The target was a ubiquitin-like protease family domain from Bradyrhizobium. Its binding site comprised the face of a helix, the neighbouring strands and several loops, and the binder was an antibody Fv.

Target sequence: MADFLFLPVNDASATDLNRRGSHWSFLLVDRRVRGRLVAYHYDSVLGYNDRFAATIAERVGANLQDAPISQQRNEYDCGVFVVDGTRALVSRLAAGPQPDLNLRNLVVDRRAL

Starting Fv: VH: QVQLVQSGGGVVQPGRSLKLSCLASGYDATLYNANWVKQRPGRGLEWIGRINLAKDELHYNQDFKDRFTISRDKSKNTLYLQMNSLRPEDTAVYYCARLRHMRFNDWGQGTLVTVSS VL: DIQMTQSPSTLSASVGDRVTITCKASENSDGFRSWYQQKPGKAPKLLIYGTTSLQTGVPSRFSGSGSGTDFTLTISSLQPDDFATYYCGQTDDYSDTFGQGTKVEVK

Structure prediction before any mutation:
Amino acid sequence: MADFLFLPVNDASATDLNRRGSHWSFLLVDRRVRGRLVAYHYDSVLGYNDRFAATIAERVGANLQDAPISQQRNEYDCGVFVVDGTRALVSRLAAGPQPDLNLRNLVVDRRAL
Amino acid sequence: QVQLVQSGGGVVQPGRSLKLSCLASGYDATLYNANWVKQRPGRGLEWIGRINLAKDELHYNQDFKDRFTISRDKSKNTLYLQMNSLRPEDTAVYYCARLRHMRFNDWGQGTLVTVSS
Amino acid sequence: DIQMTQSPSTLSASVGDRVTITCKASENSDGFRSWYQQKPGKAPKLLIYGTTSLQTGVPSRFSGSGSGTDFTLTISSLQPDDFATYYCGQTDDYSDTFGQGTKVEVK
């Protein structure tokens, strides 16, 4: 099994038709210690996807933790934060055994999408 | 690492109003999903309501929504509970609490309100 | 409206006992289930979240289990520090409900 999983998180709901998936965040699931999975939730609008992240973490059997990420200042850049955040974390994971998981200073670039 | 520090309690007469405060401090002290919880002496916990900062939503327990108002001052990182038309049964300790990933991780120390003639 | 019913309301126990507290939701839902400990004059403290997950810093003698409408808190070997009142809770986006509490007291 891969040591790390990246899982998208969306606020879409099958039971609330007014919730059509307006916001994306992501989980980084660390699977390096069997029986002790940890999910880090990166949400550029802090608190927005808490329920959906908690649902996914419960289903995969991971202990859910909040993770620092820079906060978006508009209503539409969440996808950019997911892509750029994922790229940064993948780069750090490739570089060594103790990656810095803190994205508090993440700078996003919409044009690079 | 976040601390919730409460103030504003005291003894008041029935029919009066009182405003409770909850200051969040510390690193990462964002008050998203901030809540008020009531506990009458010798009784259980009763959720009053929450403000969801991320979605700009207020949710109330039906039993409180006619007399109690939750608000916040973003510049001061402070949560408020405005309690109007107070009754003796409102005598309780009031907690502020922060909901994070669907659990109450952080609680204030509690504020005693006594409604007495 | 979801109602949370705890049993028993009061439980007398001795140090070393296995203690089980149960909570029943009035209907099945996607709500999140937690357990809290409260000592006199103190705010509640989170023990278990997501039905089974142990909060950081909580001793491993505490465990949670359950499915559907029924869930439990177990203390495998009661310690002196564990005499307290315990609350179950259920949280969704719109509301929270707590059980009425279970007081665990010295036998």

All structures and binding effects described here were computed, and none was measured. Binder residues carry the prefix H: for heavy chain or L: for light chain, target residues have no prefix, and numbering is sequential along each chain.

In the starting model, CDR-H3 lay against His41, Asp50, Arg51, Ala54, Leu64 and Asp66. CDR-H1 reached Leu46 and Arg104, CDR-H2 met Gly47 and Tyr48, and the light chain touched Arg19, the helix and Asn63. Each design was made from, and compared with, the best one so far, called the template.

The first design changed H:methionine 102 to lysine, and computed binding fell sharply. In CDR-H3, H:Met102 had packed against Asp50, Arg51 and Ala54, whereas the variant could not be placed reliably on the target. A positive charge was probably unwelcome in a partly nonpolar spot beside Arg51.

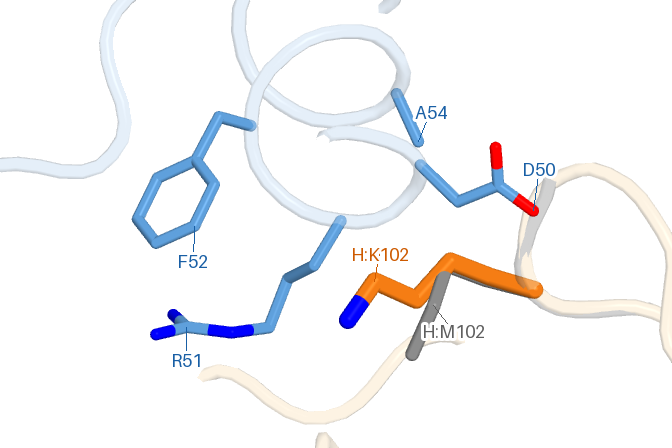
H:Met102 (gray) to lysine (orange), with the variant laid onto the template's pose and target residues Asp50, Arg51, Phe52 and Ala54 in blue. Only one of the repeated predictions is pictured each time, with dashes for its possible hydrogen bonds; the text follows the consensus of the predictions, so the two can differ.

Replacing L:aspartate 93 with tryptophan was predicted to be severely damaging. This CDR-L3 aspartate had formed salt bridges with Arg19 and Arg51. The variant yielded no trustworthy complex, plausibly because a bulky, neutral ring could not supply that charge pairing.

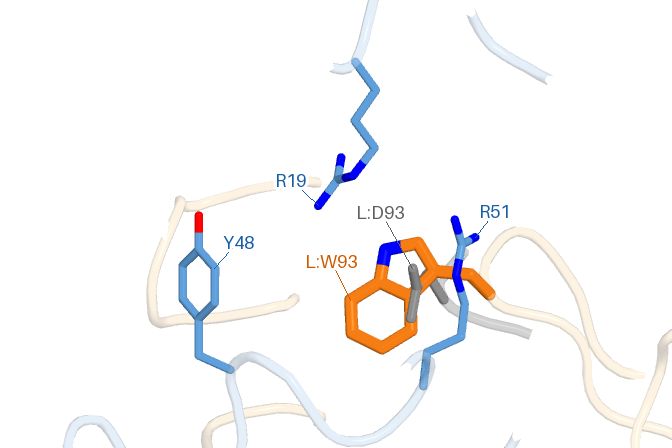
L:Asp93 to tryptophan, near Arg19, Tyr48 and Arg51.

With L:phenylalanine 32 changed to isoleucine, computed binding went down. The CDR-L1 ring had covered Ala54 and Thr55 on the helix, but isoleucine reached only Ala54. A new hydrogen bond from L:Thr51 to Glu58 apparently did not make up for the smaller packing surface.

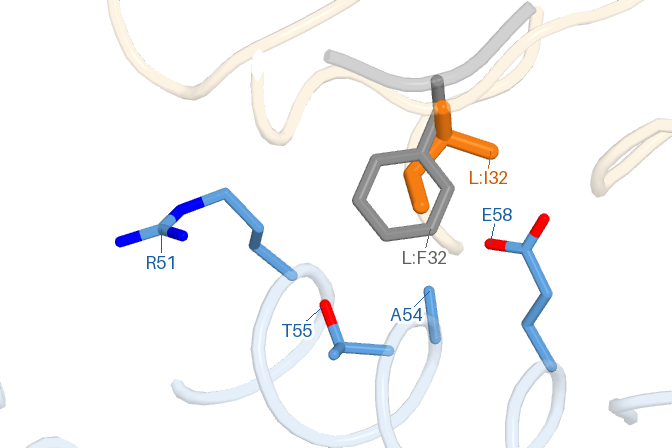
L:Phe32 to isoleucine, beside Arg51, Ala54, Thr55 and Glu58.

The replacement of H:tyrosine 32 with lysine lowered computed binding steeply. The CDR-H1 tyrosine had rested on Leu46, and with lysine the binding mode became uncertain. No new contacts could therefore be examined, and the old one alone did not explain so large a drop.

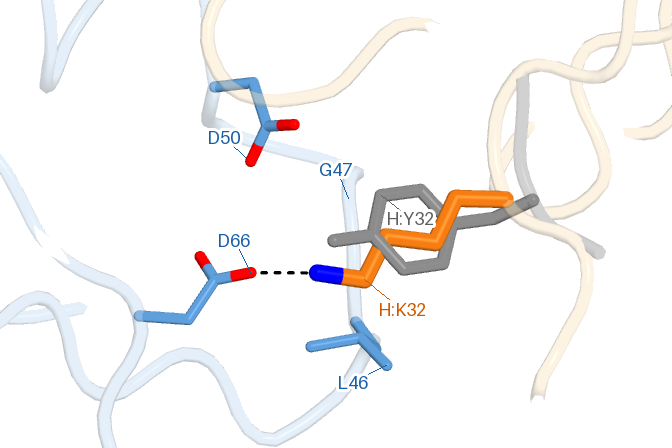
H:Tyr32 to lysine, with Leu46, Gly47, Asp50 and Asp66.

Changing L:phenylalanine 32 to threonine was predicted to be highly damaging, and gave no dependable pose. Threonine is smaller and more polar than isoleucine, so the larger loss suggested that Ala54 and Thr55 were best covered by a broad hydrophobic side chain.

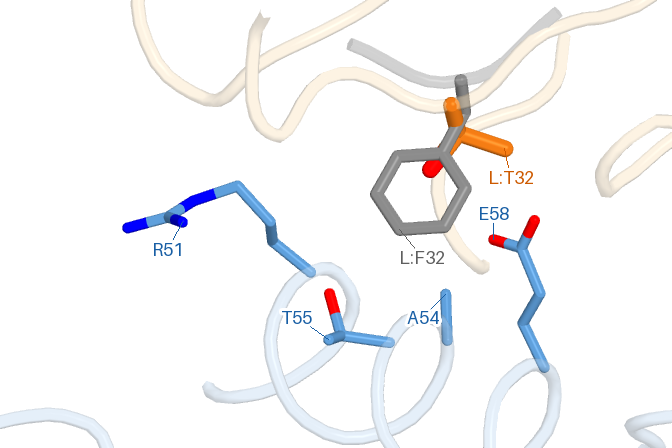
L:Phe32 to threonine, facing Arg51, Ala54, Thr55 and Glu58.

One design combined H:histidine 101 to phenylalanine with L:glycine 50 to aspartate, and computed binding dropped far below the template's. H:His101 had hydrogen-bonded to His41 and Asp50 while also packing on Leu64 and Asp66, and L:Gly50 in CDR-L2 had grazed Glu58. The variant had no reliable pose. Phenylalanine lacks the ring nitrogens for those bonds, and aspartate might repel Glu58, but the two effects could not be separated.

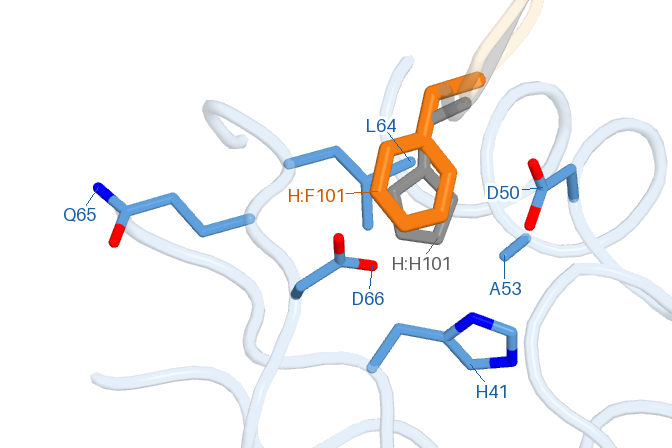
H:His101 to phenylalanine, among His41, Asp50, Ala53, Leu64, Gln65 and Asp66.

A change of H:tyrosine 32 to arginine was predicted to be tolerated. Arginine kept the packing on Leu46 and added salt bridges to Asp50 and Asp66, while H:Met102 lost contact with Asp50. The added bridges brought no net gain, so the template stayed. Given this result, positive charge alone could not account for the outcome with lysine.

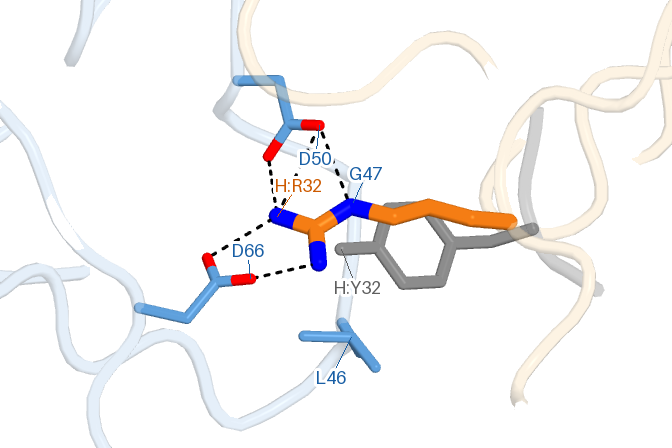
H:Tyr32 to arginine, with Leu46, Gly47, Asp50 and Asp66.

Computed binding went up when H:aspartate 28 was changed to glutamine. The CDR-H1 aspartate had made no lasting contact, whereas glutamine packed on Leu46, although H:Met102 again left Asp50. A longer, uncharged side chain probably lay more easily against the leucine. This design became the template.

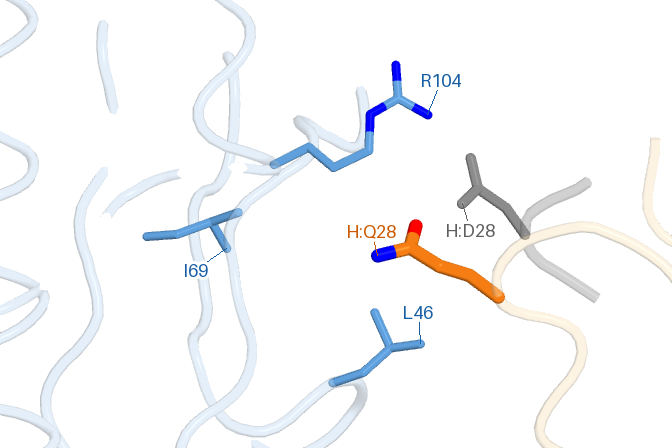
H:Asp28 to glutamine, near Leu46, Ile69 and Arg104.

Replacing L:threonine 56 with glutamine left computed binding essentially unchanged. Both residues merely brushed Gln65 from CDR-L2, as expected at the margin of an interface, and the replacement was not kept.

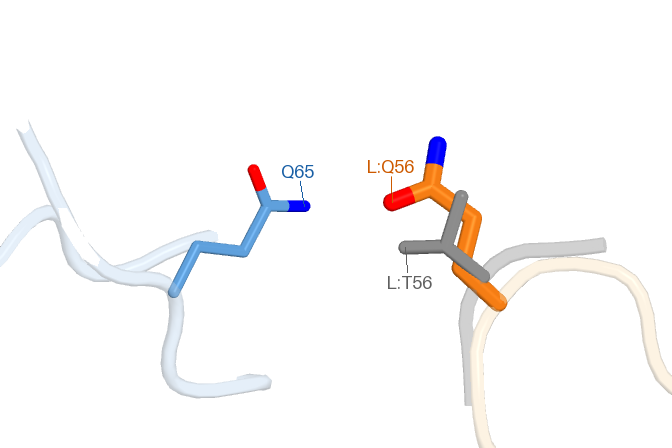
L:Thr56 to glutamine, next to Gln65.

The pairing of H:tyrosine 27 to arginine with L:phenylalanine 32 to tyrosine was predicted to be damaging. H:Tyr27 had packed on Arg104, and arginine instead put a like charge beside it. L:Tyr32 kept Ala54 but lost Thr55. Repulsion, reduced packing or both could have been responsible.

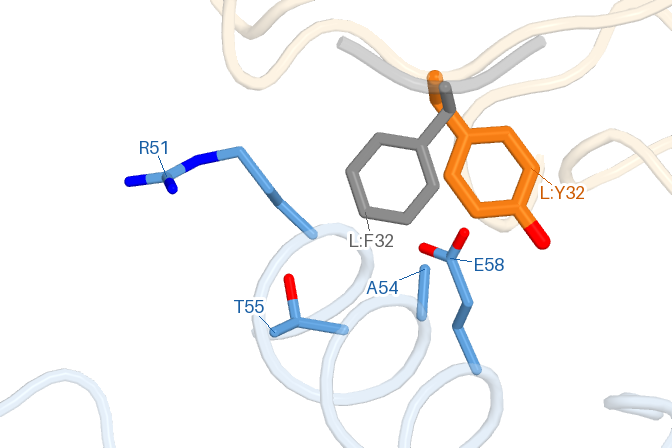
L:Phe32 to tyrosine, beside Arg51, Ala54, Thr55 and Glu58.

Changing L:aspartate 93 to glutamate was tolerated in the prediction. Like aspartate in this template, glutamate packed on Arg51 and formed a salt bridge with it. Set beside the tryptophan result, this suggested that negative charge mattered more than exact length. The template retained aspartate.

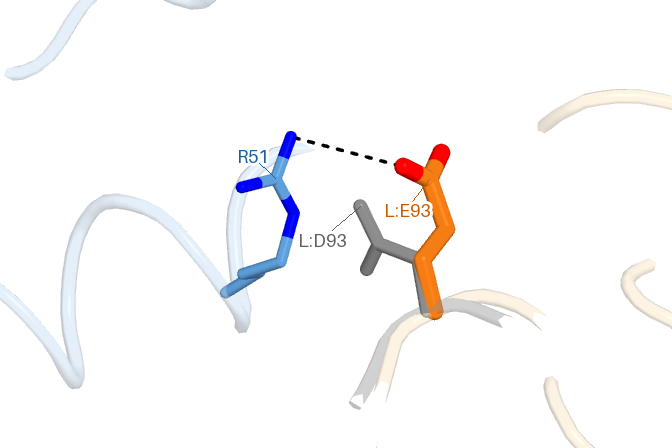
L:Asp93 to glutamate, opposite Arg51.

The replacement of H:tyrosine 32 with threonine was predicted to be advantageous. Both side chains packed on Leu46 and Gly47, and H:His101 lost a hydrogen bond to Asp66 that it had made in the template. The contacts thus did not explain the gain, though they showed that this packing needed no large ring. H:Thr32 was carried forward with H:Gln28.

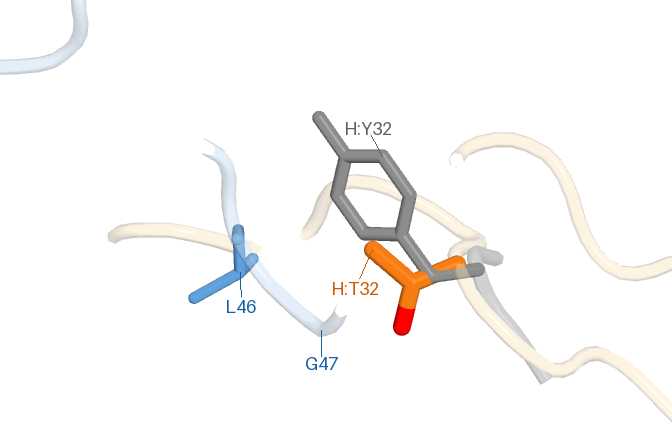
H:Tyr32 to threonine, against Leu46 and Gly47.

With H:tyrosine 27 changed to phenylalanine, computed binding held steady. Either ring packed on Pro68 and Arg104, and H:Gln28 gained a hydrogen bond to Asp66. The hydroxyl appeared dispensable, but with no benefit from removing it, tyrosine remained.

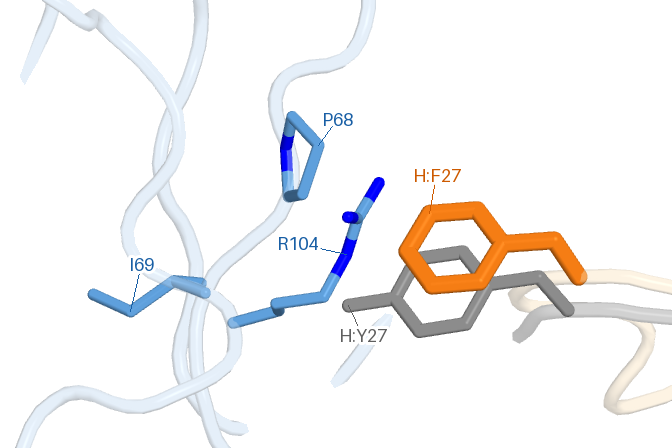
H:Tyr27 to phenylalanine, with Pro68, Ile69 and Arg104.

Shortening H:leucine 99 to valine was also predicted to be tolerated. At the base of CDR-H3, both residues made only glancing contact with Asp50. H:Met102 regained its packing on that aspartate, to no evident advantage, and the template was unchanged.

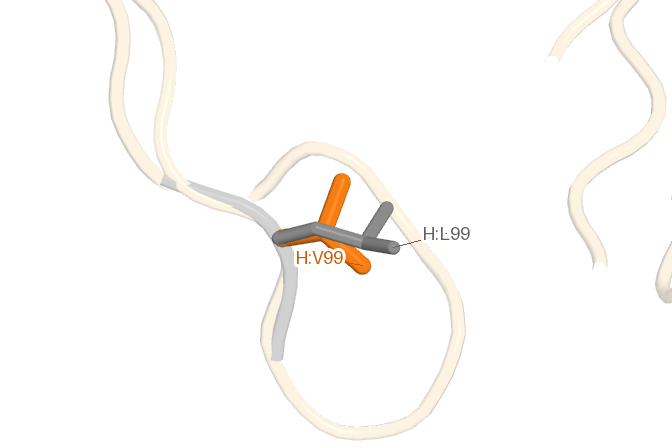
H:Leu99 to valine, with no target residue close enough to be drawn.

Computed binding went down on changing L:tyrosine 49 to arginine. This framework tyrosine had hydrogen-bonded to the backbone of Leu64. Arginine only skimmed Asn63 and Leu64, and L:Ser53 lost its hydrogen bond to Asn63. A long, flexible side chain seemed less able than a ring to hold this strand.

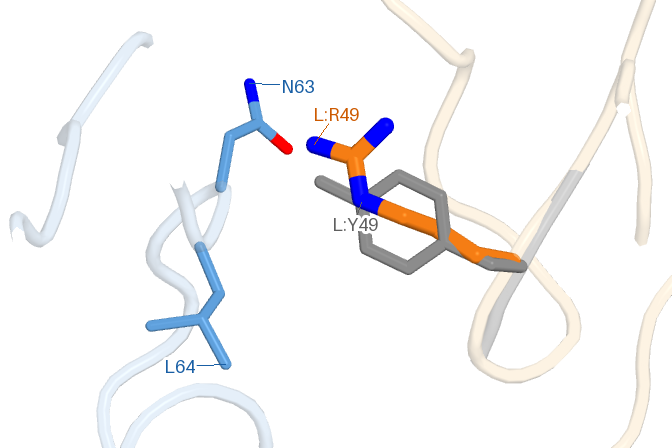
L:Tyr49 to arginine, beside Asn63 and Leu64.

Replacing L:tyrosine 94 with aspartate made no appreciable difference to computed binding and was not adopted. Although adjacent to L:Asp93 in CDR-L3, neither residue engaged the target consistently, so the added charge presumably found no partner.

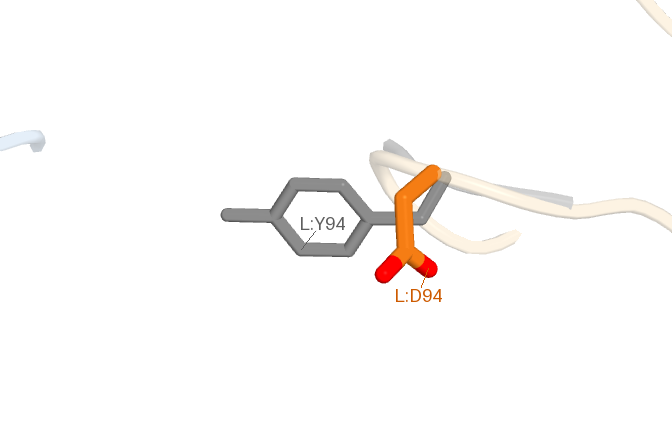
L:Tyr94 to aspartate, with no target residue near enough to appear.

A design joining H:leucine 99 to valine with L:tyrosine 49 to histidine was predicted to be advantageous. H:Val99 still scarcely met Asp50. In place of the tyrosine's backbone bond, L:His49 hydrogen-bonded to Asn63 and packed on Leu64. L:Ser53 exchanged its hydrogen bond to Asn63 for packing, the L:Leu54 backbone bonded to Asn63, and L:Phe32 gained contact with Arg51. Because valine alone had been neutral, the compact polar ring was the likelier source of the gain, though it was not tested alone. Both replacements entered the template.

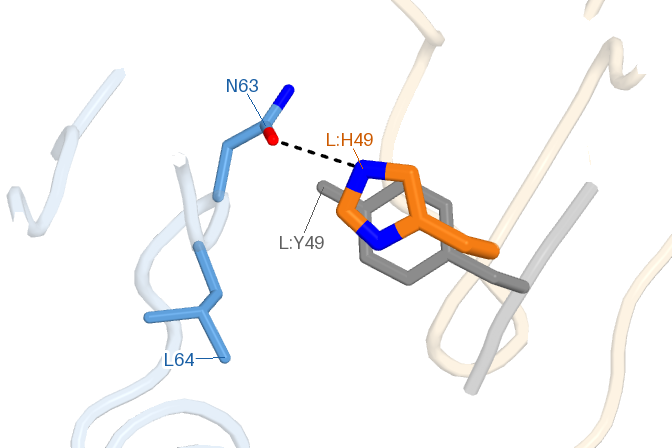
L:Tyr49 to histidine, beside Asn63 and Leu64.

Changing H:histidine 101 to tyrosine reduced computed binding. Tyrosine kept the earlier packing, the His41 hydrogen bond and the backbone bond to Asp50. It also reached Ala53, and its side chain bonded to Asp66 instead of Asp50. However, H:Met102 lost Ala54, H:Arg103 lost its bond to the Leu64 backbone, and L:Phe32 lost Arg51. The larger ring probably displaced its neighbours, and histidine was retained.

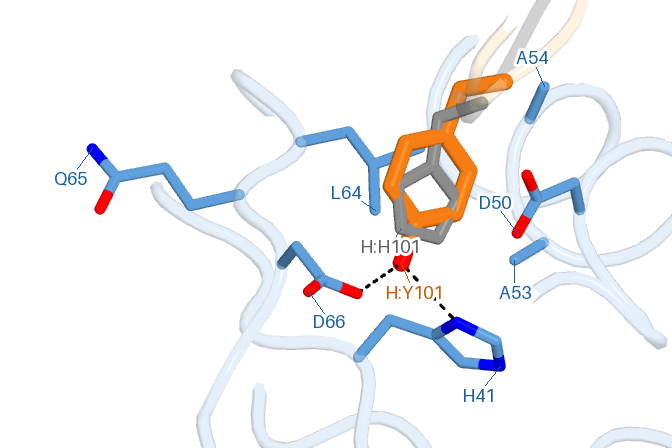
H:His101 to tyrosine, among His41, Asp50, Ala53, Ala54, Leu64, Gln65 and Asp66.

The best design overall carried H:Gln28, H:Thr32, H:Val99 and L:His49. Its predicted binding was far better than that of the starting Fv, and its interface was modelled with confidence.

Final Fv: VH: QVQLVQSGGGVVQPGRSLKLSCLASGYQATLTNANWVKQRPGRGLEWIGRINLAKDELHYNQDFKDRFTISRDKSKNTLYLQMNSLRPEDTAVYYCARVRHMRFNDWGQGTLVTVSS VL: DIQMTQSPSTLSASVGDRVTITCKASENSDGFRSWYQQKPGKAPKLLIHGTTSLQTGVPSRFSGSGSGTDFTLTISSLQPDDFATYYCGQTDDYSDTFGQGTKVEVK

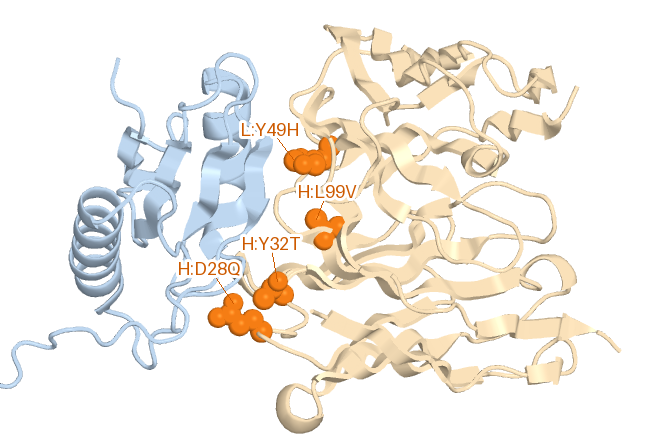
The final complex, with the target pale blue, the binder pale orange and side chains that differ from the start as orange spheres.

The predictions favored an interface centred on CDR-H3. H:His101 supplied a compact polar ring for His41 and Asp50, and H:Met102 an uncharged side chain for Arg51 and Ala54. H:Arg100 paired with Asp50 and Asp66 and H:Arg103 bonded to the Leu64 backbone, although neither was varied. Along the helix, the models preferred phenylalanine at L:32 and an acid at L:93 facing Arg51.

Around this core, the predictions favored glutamine at H:28, which in the final model packed on Leu46 and Gln71 and bonded to the Ile69 backbone, and threonine at H:32 against Leu46. An aromatic ring at H:27 suited Pro68 and Arg104, and histidine at L:49 suited Asn63 and Leu64. The single replacements tried at H:99, L:56 and L:94 mattered little. The models argued against lysine at H:32 or H:102, arginine at L:49, tryptophan at L:93, smaller side chains at L:32 and a larger ring at H:101, and, less certainly, against a positive charge beside Arg104.